The target is a dual OB domain-containing protein from Pseudomonas.

Target sequence: MPYYYEILCLANSNKYSGRCVAGKITEGPRAGHWLRPIGTGEKHEITDRDRLYQDNSYAQKLDIIRIKFKALAAPSFQQENNVIDDETYWVKTAQATLADLENLLDHPRTLWENGNHSYSGVNDRVSTDILTQPRQTLLLIKPTNVRISVEAEGAQFGNFKRVVRAHFTYNSIDYALTVKDAEAEAYYLSQPDGEYPISANYFTISLGEAYKGEAYKLVAAIF

Starting binder sequence: MANLLPLLGDDEKVMEALEVESKKVFAETDIYRKRDLLEELLAQTEIIYAADPEPQYQHAIEVLIIGLKDGQHDVDVADREANQ

Predicted complex (target, then binder):
Amino acid sequence: MPYYYEILCLANSNKYSGRCVAGKITEGPRAGHWLRPIGTGEKHEITDRDRLYQDNSYAQKLDIIRIKFKALAAPSFQQENNVIDDETYWVKTAQATLADLENLLDHPRTLWENGNHSYSGVNDRVSTDILTQPRQTLLLIKPTNVRISVEAEGAQFGNFKRVVRAHFTYNSIDYALTVKDAEAEAYYLSQPDGEYPISANYFTISLGEAYKGEAYKLVAAIF
Amino acid sequence: MANLLPLLGDDEKVMEALEVESKKVFAETDIYRKRDLLEELLAQTEIIYAADPEPQYQHAIEVLIIGLKDGQHDVDVADREANQ
């Protein structure tokens, strides 16, 4: 039985050839809960066609969007996943402002479990040994001391792809997470390598799909 | 692509071979050939990582694994653009 949710879009991040879209439900008994629309394709990304409005514009952060869903997602630790009806236009019903996000903050003590670092990251991984049950994998927070770095982290191996990474503090804990916010990533990749201190009011942080025993924490949106 | 698994047990030689092979893979311009190379090197690199190399190499191998997965994503995007 198909169903509808209206969400305030708090993430529109890069995933394969499409997007990872997520937001908080605006109305009904689940208002304030996170929802992650996923596509019907192999990698579950939202295509540009999926997030298309009838006026040929695309869903963006801070849009309030009515979306039709067709099924529960396959089981995973990401409790927010719902499969869209990809034959139905998304409908923009309203526009949120930056001020609206203050009342939507999550207040986690930490960004999931800490202590696992990739080579270039800080507290950017969670062992899948503890990700055995559905749990919240999306968070809206206020970061402090934000710096964005741009560099080719894999140059030793001939991989000169430049990576956008956010370095920040939350609740006195340091993080260095890759930035996958499509708009922010494109902007910083257009800039020279280096470090860019910024003022940011809010981050959406996501815990991505597992690979090789780890799930990565990502900055899915910068506001 | 060379078979690196016979080198297991000699982490320095494994790392040298990973650097040689990865540079070839990332320089490849034919997206379909690159896709095959990425898949093969990722599979070998995962086995190498699982063989518990010395700590000074573990982090570099993690960087490579991340880069290979990102490369697979990039090839998927390029394939879609070329055929759609």
């Amino acid at each position: 039985m198909p169903y509808y949710y209206e969400i305030l879009c708090l993430a529109n991040s890069n995933k394969y050839s499409g997007r990872c879209v997520a937001g908080k439900i605006t109305e009904g008994p689940r208002a304030g809960h996170w929802l992650r629309p996923i596509g019907t394709g192999e990698k579950h990304e939202i295509t540009d066609r999926d997030r298309l409005y009838q006026d040929n514009s695309y869903a963006q952060k801070l849009d309030i969007i009515r979306i039709k869903f067709k099924a529960l997602a396959a089981p995973s630790f990401q409790q927010e996943n719902n499969v869209i009806d990809d034959e139905t236009y998304w409908v923009k019903t309203a526009q949120a402002t930056l001020a609206d996000l203050e009342n939507l903050l999550d207040h986690p003590r930490t960004l999931w479990e800490n202590g696992n670092h990739s080579y270039s990251g800080v507290n950017d991984r969670v062992s899948t040994d503890i990700l055995t049950q559905p749990r919240q994998t999306l968070l809206l927070i206020k970061p402090t001391n934000v710096r964005i770095s741009v560099e080719a982290e894999g140059a030793q191996f001939g991989n000169f792809k430049r990576v956008v990474r956010a370095h920040f503090t939350y609740n006195s804990i340091d993080y260095a997470l890759t930035v996958k916010d499509a708009e922010a990533e494109a902007y910083y990749l257009s800039q020279p390598d280096g470090e860019y201190p910024i003022s940011a009011n809010y981050f959406t942080i996501s815990l991505g799909e597992a690979y090789k025993g780890e799930a990565y924490k990502l900055v899915a949106a910068i506001f | 692509m060379a078979n690196l698994l016979p080198l297991l047990g000699d982490d320095e030689k494994v790392m040298e071979a990973l650097e040689v092979e990865s540079k070839k893979v990332f320089a490849e311009t034919d997206i379909y050939r690159k896709r095959d190379l990425l898949e093969e090197l990722l599979a070998q690199t995962e086995i190498i990582y699982a063989a518990d190399p010395e700590p000074q190499y573990q982090h570099a191998i993690e960087v490579l694994i991340i880069g290979l997965k990102d490369g697979q994503h990039d090839v998927d995007v390029a394939d879609r653009e070329a055929n759609q």

All structures and binding effects here are computed predictions, not experimental measurements.

## Step 1: Position 70

Problem: Is the binder's Asp70 to Leu variant predicted to bind better or worse than its parent, the best design so far?

Solution: Far worse, so the starting design stays. Asp70, in helix 3, only grazes the target's Lys161, yet with leucine the binder cannot be placed reliably. So faint a contact hardly explains this, though a negative charge may suit the nearby lysine.

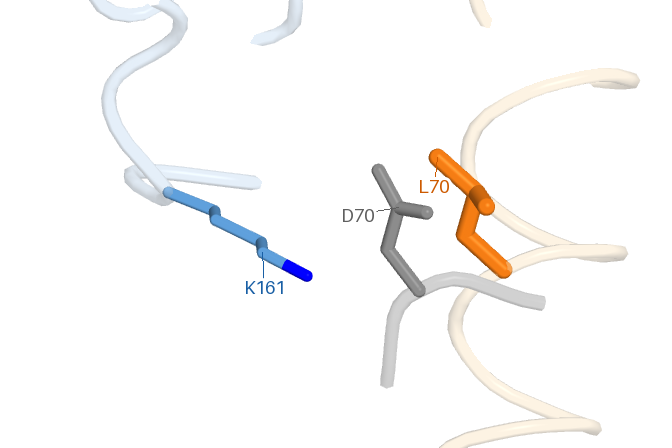
Asp70 to Leu beside target Lys161, with the old side chain gray, the new one orange and target residues blue. Throughout, dashed lines are the polar contacts of just the one model drawn; only those that persist from model to model count as bonds in the text.

## Step 2: Positions 64, 65 and 74

Problem: Would Leu64 to Val, Ile65 to Arg and Asp74 to Leu hurt the binder's grip?

Solution: Yes, predicted binding weakens greatly, and the parent stays. In the parent, Leu64 rests against target Phe157, Ile65 has no lasting contact, and Asp74 forms a salt bridge with target Lys161. The variant has no dependable pose. Leucine cannot make that bridge, but the mutations are not tested separately.

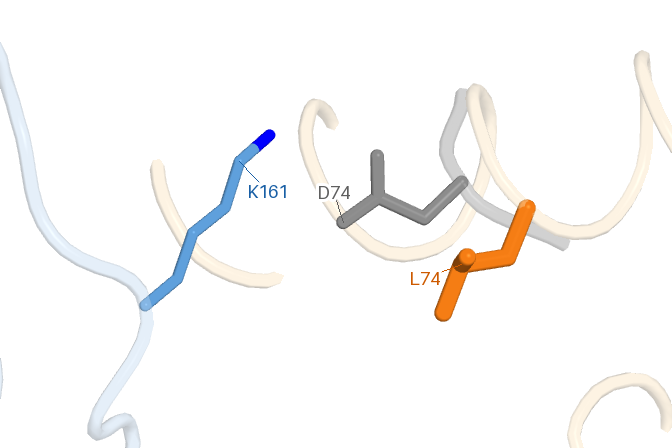
Asp74 to Leu near target Lys161, overlaid on the parent's pose.

## Step 3: Positions 69, 73 and 76

Problem: Would you keep or drop Lys69 to Ile, His73 to Tyr and Asp76 to Glu?

Solution: Keep them; predicted binding improves, making this the parent. Position 69 still meets target Tyr211 and position 73 target Tyr16, while Glu76 now brushes Tyr16. A nonpolar side chain and a larger ring may suit these tyrosines, though the credit belongs to the set.

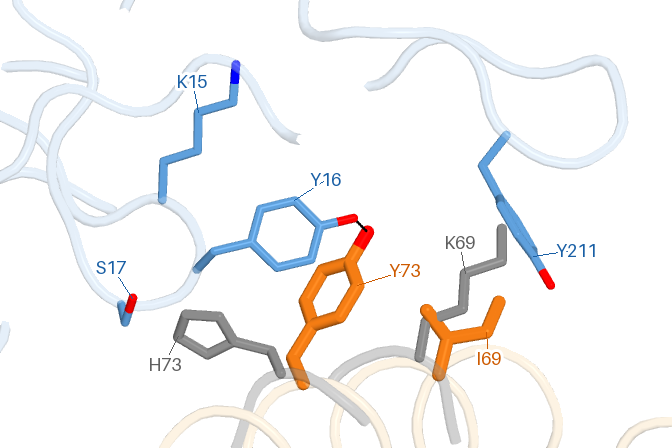
His73 to Tyr and Lys69 to Ile near target Tyr16 and Tyr211.

## Step 4: Positions 26, 46 and 62

Problem: Are Phe26 to Val, Glu46 to Leu and Glu62 to Leu likely to reinforce the interaction?

Solution: No, they are predicted to undermine it severely, and are discarded. In the parent, Phe26 in helix 1 covers target Gly158 and Asn159, while Glu46 and Glu62 form salt bridges with target Lys212 and Arg125. Losing the ring and both charges may explain why the variant's placement is uncertain.

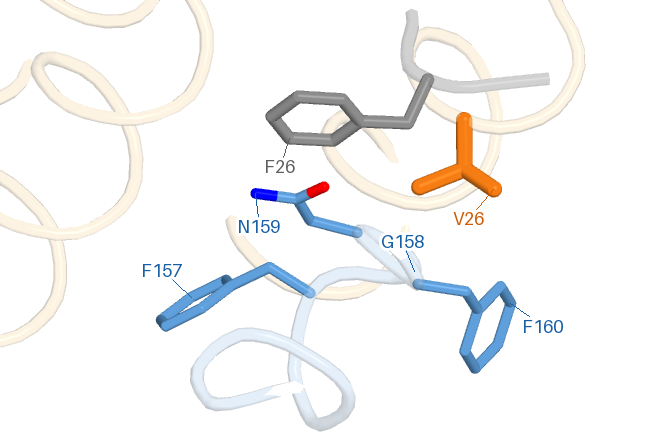
Phe26 to Val near target Gly158 and Asn159, overlaid on the parent's pose.

## Step 5: Positions 46, 62 and 70

Problem: With Glu46 to Phe, Glu62 to Met and Asp70 to Glu, should we expect stronger or weaker binding?

Solution: Far weaker predicted binding, so the parent stays. No convincing pose emerges. The acids facing target Lys212 and Arg125 again become nonpolar, which suggests they matter, although lengthening Asp70 near target Lys161 could also contribute.

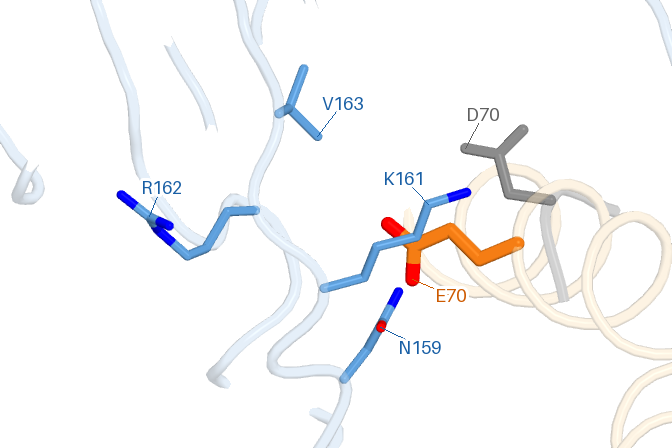
Asp70 to Glu near target Asn159 and Lys161, overlaid on the parent's pose.

## Step 6: Positions 26, 64 and 69

Problem: Would Phe26 to Trp, Leu64 to Ala and Ile69 to Lys loosen the binder's hold?

Solution: Yes, modelled binding weakens, and the parent stays. Trp26 still covers target Gly158 and Asn159, and Ala64 still meets target Phe157, now joined by binder Leu18 and Val63. Lys69, however, only skims target Tyr211 and Lys212. Looser packing and neighboring positive charges are possible causes.

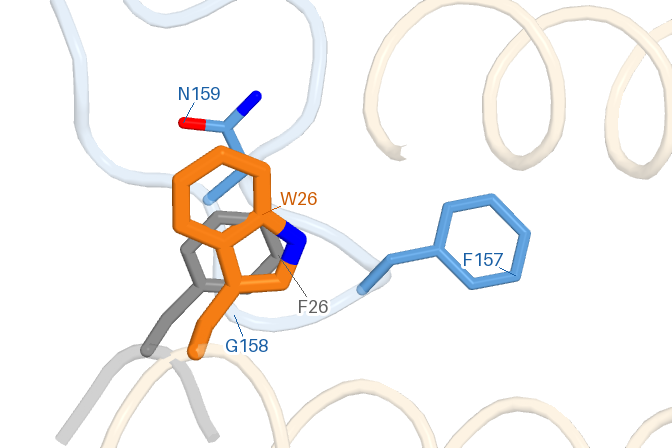
Phe26 to Trp beside target Phe157, Gly158 and Asn159.

## Step 7: Position 66

Problem: Should Ile66 to Asp be kept or dropped?

Solution: Kept; predicted binding improves, and this becomes the parent. Ile66, in helix 3, makes only glancing contact with target Tyr216. Aspartate forms a hydrogen bond to the backbone of target Tyr119 and a salt bridge with target Arg125. Its carboxylate probably helps by engaging polar partners that isoleucine cannot.

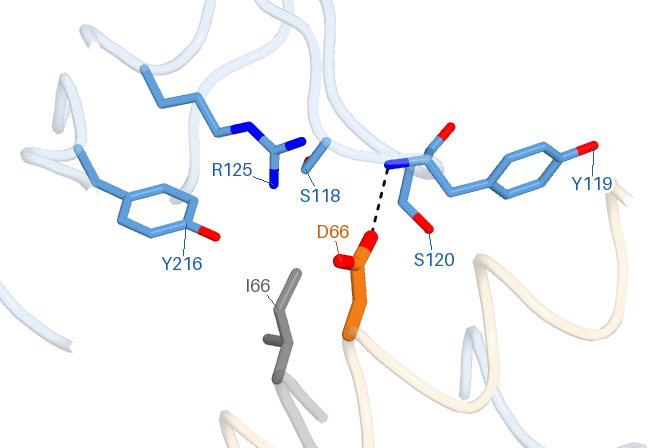
Ile66 to Asp near target Tyr119, Arg125 and Tyr216.

## Step 8: Positions 15, 22 and 66

Problem: Are Met15 to Leu, Ser22 to Phe and Asp66 to Val likely to strengthen the interaction?

Solution: No, predicted binding is about the same, and the parent stays. Leu15 and Phe22 still touch target Phe157, but Ser22's hydrogen bond to its backbone disappears, as do Asp66's bonds to the target. The pose shifts, and binder Gln58 and His59 gain hydrogen bonds to the backbone of target His117 and Glu153, perhaps offsetting the losses.

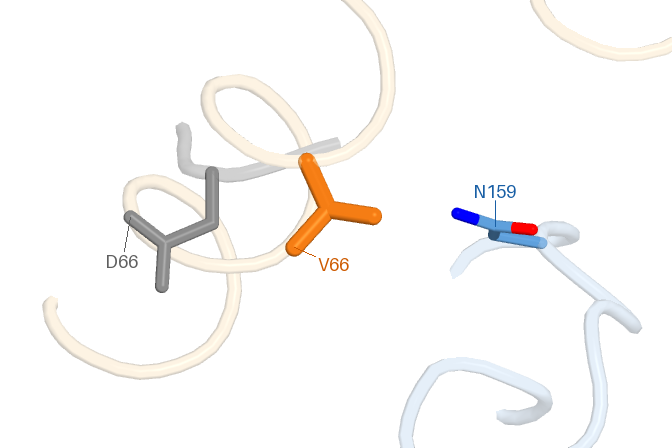
Asp66 to Val near target Asn159, with the parent overlaid on the new pose.

## Step 9: Position 69

Problem: Before ordering Ile69 to Gln, should we expect better or worse binding than the parent's?

Solution: Worse; predicted binding drops, so isoleucine stays. Both side chains lie against target Tyr211 and Lys212, but binder Glu76 loses its packing with Tyr211. In this setting, the polar amide may suit the aromatic ring less well.

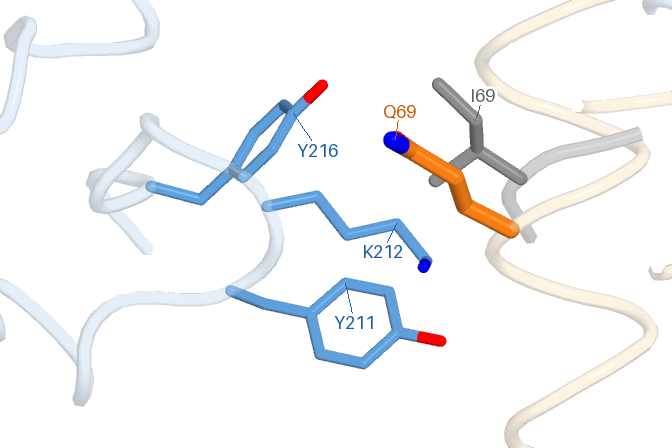
Ile69 to Gln beside target Tyr211 and Lys212.

## Step 10: Positions 60, 63 and 76

Problem: Would Ala60 to Val, Val63 to Arg and Glu76 to Tyr hurt the grip?

Solution: Yes, predicted binding falls sharply, and the parent stays. Val60 retains contact with target Phe157, and Arg63 touches it as well as target Tyr119, but binder Met15 and Glu19 lose their contacts with the target's Gln156–Phe157 patch. The larger side chains may crowd out helix 1. Tyr76 also trades a hydrogen bond to target Tyr211 for packing against target Tyr16 and Lys43.

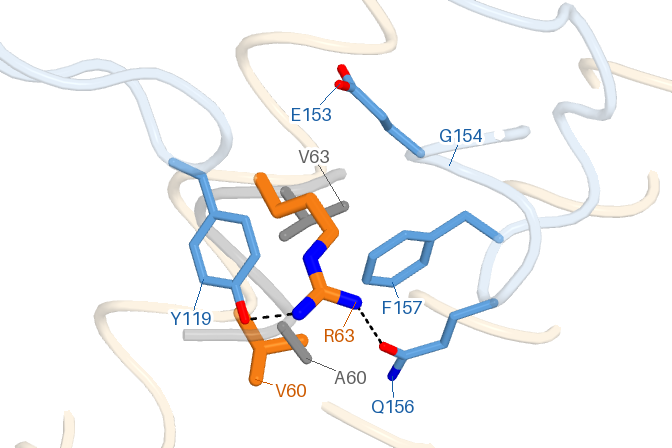
Val63 to Arg and Ala60 to Val near target Tyr119 and Phe157.

## Step 11: Positions 64, 80 and 81

Problem: Would you retain Leu64 to Glu, Arg80 to Ile and Glu81 to Gln?

Solution: Drop them; predicted binding suffers badly. The pose shifts and all three positions disengage: 64 from target Phe157, 80 from target Lys43 and its salt bridge with target Glu45, and 81 from target Ser17. An acid beside the phenyl ring and the missing arginine are both plausible causes.

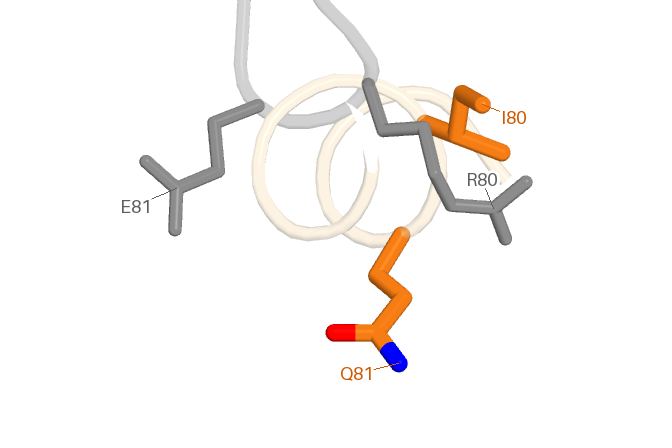
Arg80 to Ile and Glu81 to Gln, with the parent overlaid on the new pose and no target residue close enough to draw.

## Step 12: Positions 64, 69 and 81

Problem: Is the interaction likely to be reinforced by Leu64 to His, Ile69 to Gln and Glu81 to Lys?

Solution: Yes, the prediction improves, and this becomes the parent. His64 stays against target Phe157 and Lys81 against target Ser17, while Gln69 keeps target Lys212 but leaves Tyr211. Binder Phe26 gains contact with Phe157, Gln84 reaches Ser17, and Asp70 hydrogen-bonds to target Tyr119, although Met15 and Glu19 lose contacts. Since Gln69 alone fares worse, the gain presumably depends on one or both accompanying mutations.

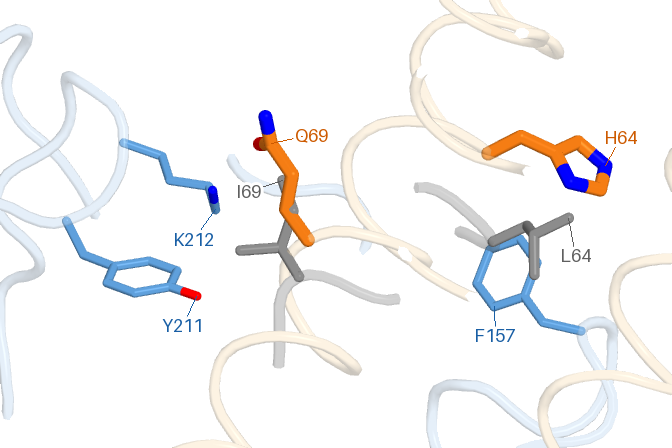
Ile69 to Gln and Leu64 to His near target Phe157, Tyr211 and Lys212.

## Step 13: Positions 7, 10 and 19

Problem: Do Leu7 to Phe, Asp10 to Asn and Glu19 to Lys give better or worse predicted binding?

Solution: Neither; it is about the same, so the parent stays. Loop positions 7 and 10 have no stable target contact before or after, and position 19 gives up only a faint touch on target Gln156. Binder Lys23 loses its backbone hydrogen bond to target Phe157 at no evident cost.

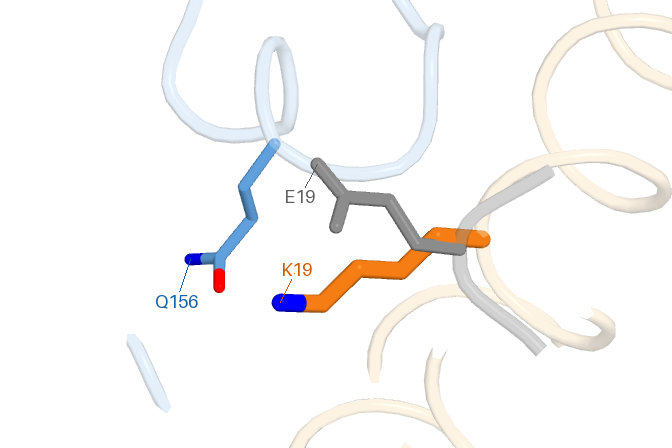
Glu19 to Lys near target Gln156.

## Step 14: Positions 19, 65 and 72

Problem: Would Glu19 to Lys, Ile65 to Met and Gln72 to Glu weaken the binder's hold?

Solution: Yes, greatly, according to the prediction, and the parent stays. Lys19 hydrogen-bonds to target Gln156, Glu72 turns a hydrogen bond with target Lys212 into a salt bridge, and position 65 remains unengaged. However, binder Phe26 and Val63 leave target Phe157, and Asp70 loses its bond to target Tyr119. These losses may outweigh the new bonds.

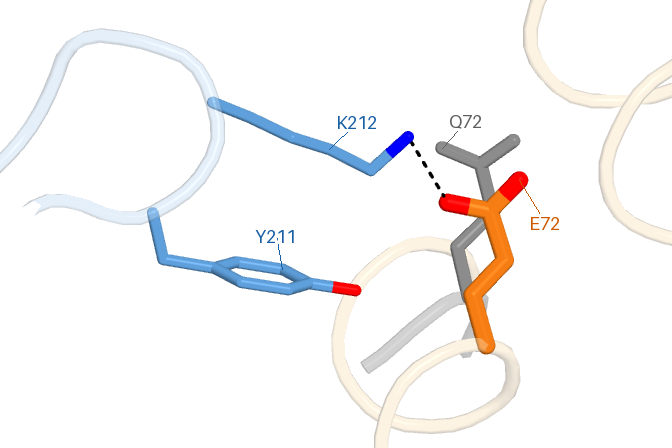
Gln72 to Glu beside target Tyr211 and Lys212.

## Step 15: Positions 66, 69 and 70

Problem: Keep or drop Asp66 to Leu, Gln69 to Glu and Asp70 to Trp?

Solution: Drop them; predicted binding is far worse. In the parent, Asp66 pairs with target Arg125, Gln69 touches target Lys212, and Asp70 hydrogen-bonds to target Tyr119. The variant cannot be positioned with confidence. Replacing Asp70 is a suspect, given step 1, but is not isolated here.

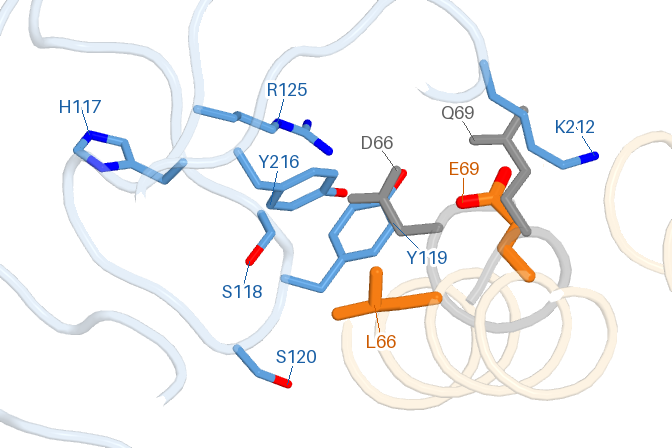
Asp66 to Leu and Gln69 to Glu near target Tyr119, Arg125 and Lys212.

## Step 16: Position 6

Problem: Is Pro6 to Ala likely to reinforce the interaction?

Solution: No, predicted binding is essentially unchanged, and the parent stays. Neither residue holds a contact with the target from this loop, which probably explains the result.

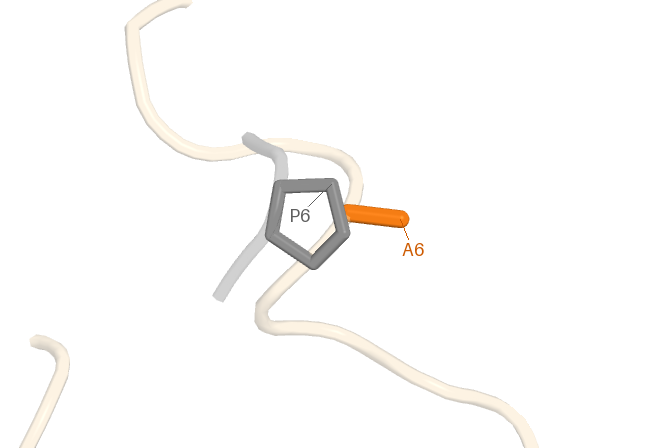
Pro6 to Ala, with no target residue close enough to draw.

## What this target wants

The best design comes from step 12 and is predicted to bind far better than the start, with a confidently modelled interface. It carries Leu64 to His, Ile66 to Asp, Lys69 to Gln, His73 to Tyr, Asp76 to Glu and Glu81 to Lys.

Final binder sequence: MANLLPLLGDDEKVMEALEVESKKVFAETDIYRKRDLLEELLAQTEIIYAADPEPQYQHAIEVHIDGLQDGQYDVEVADRKANQ

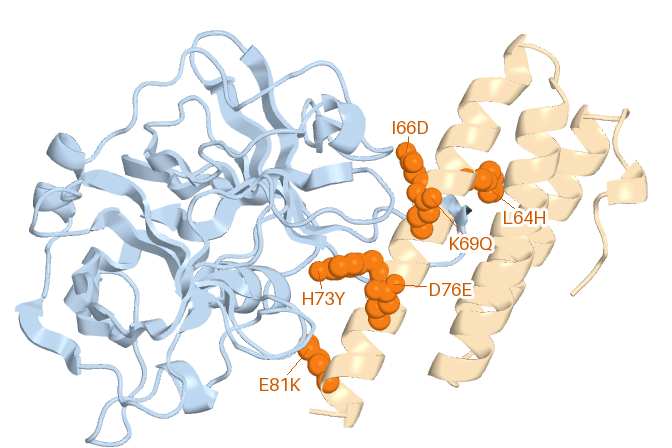
The final complex, target pale blue and binder pale orange, with side chains that differ from the start as orange spheres.

The predictions favor packing around target Phe157, supplied by the rings of binder Phe26 and His64 and the compact Val63, with Ser22 and Lys23 bonding to its backbone. Another binder ring, Tyr73, lies against target Tyr16 and Tyr211.

They also favor matched polar groups along helix 3. The binder's Asp66, Asp74 and Glu76 meet target Arg125, Lys161 and Lys43, its Asp70 bonds to target Tyr119, and its Arg80 pairs with target Glu45. Binder Gln69 and Gln72 meet target Lys212, while Lys81 and Gln84 touch target Ser17. The aspartates at 66 and 70 have the most direct support, as does isoleucine over glutamine at 69 when that position changes alone.

The predictions generally disfavor nonpolar replacements for the binder's interface acids, including Glu46 and Glu62, and combinations that crowd target Phe157 or put an acid beside it. Most of this evidence comes from grouped mutations, so individual preferences remain tentative.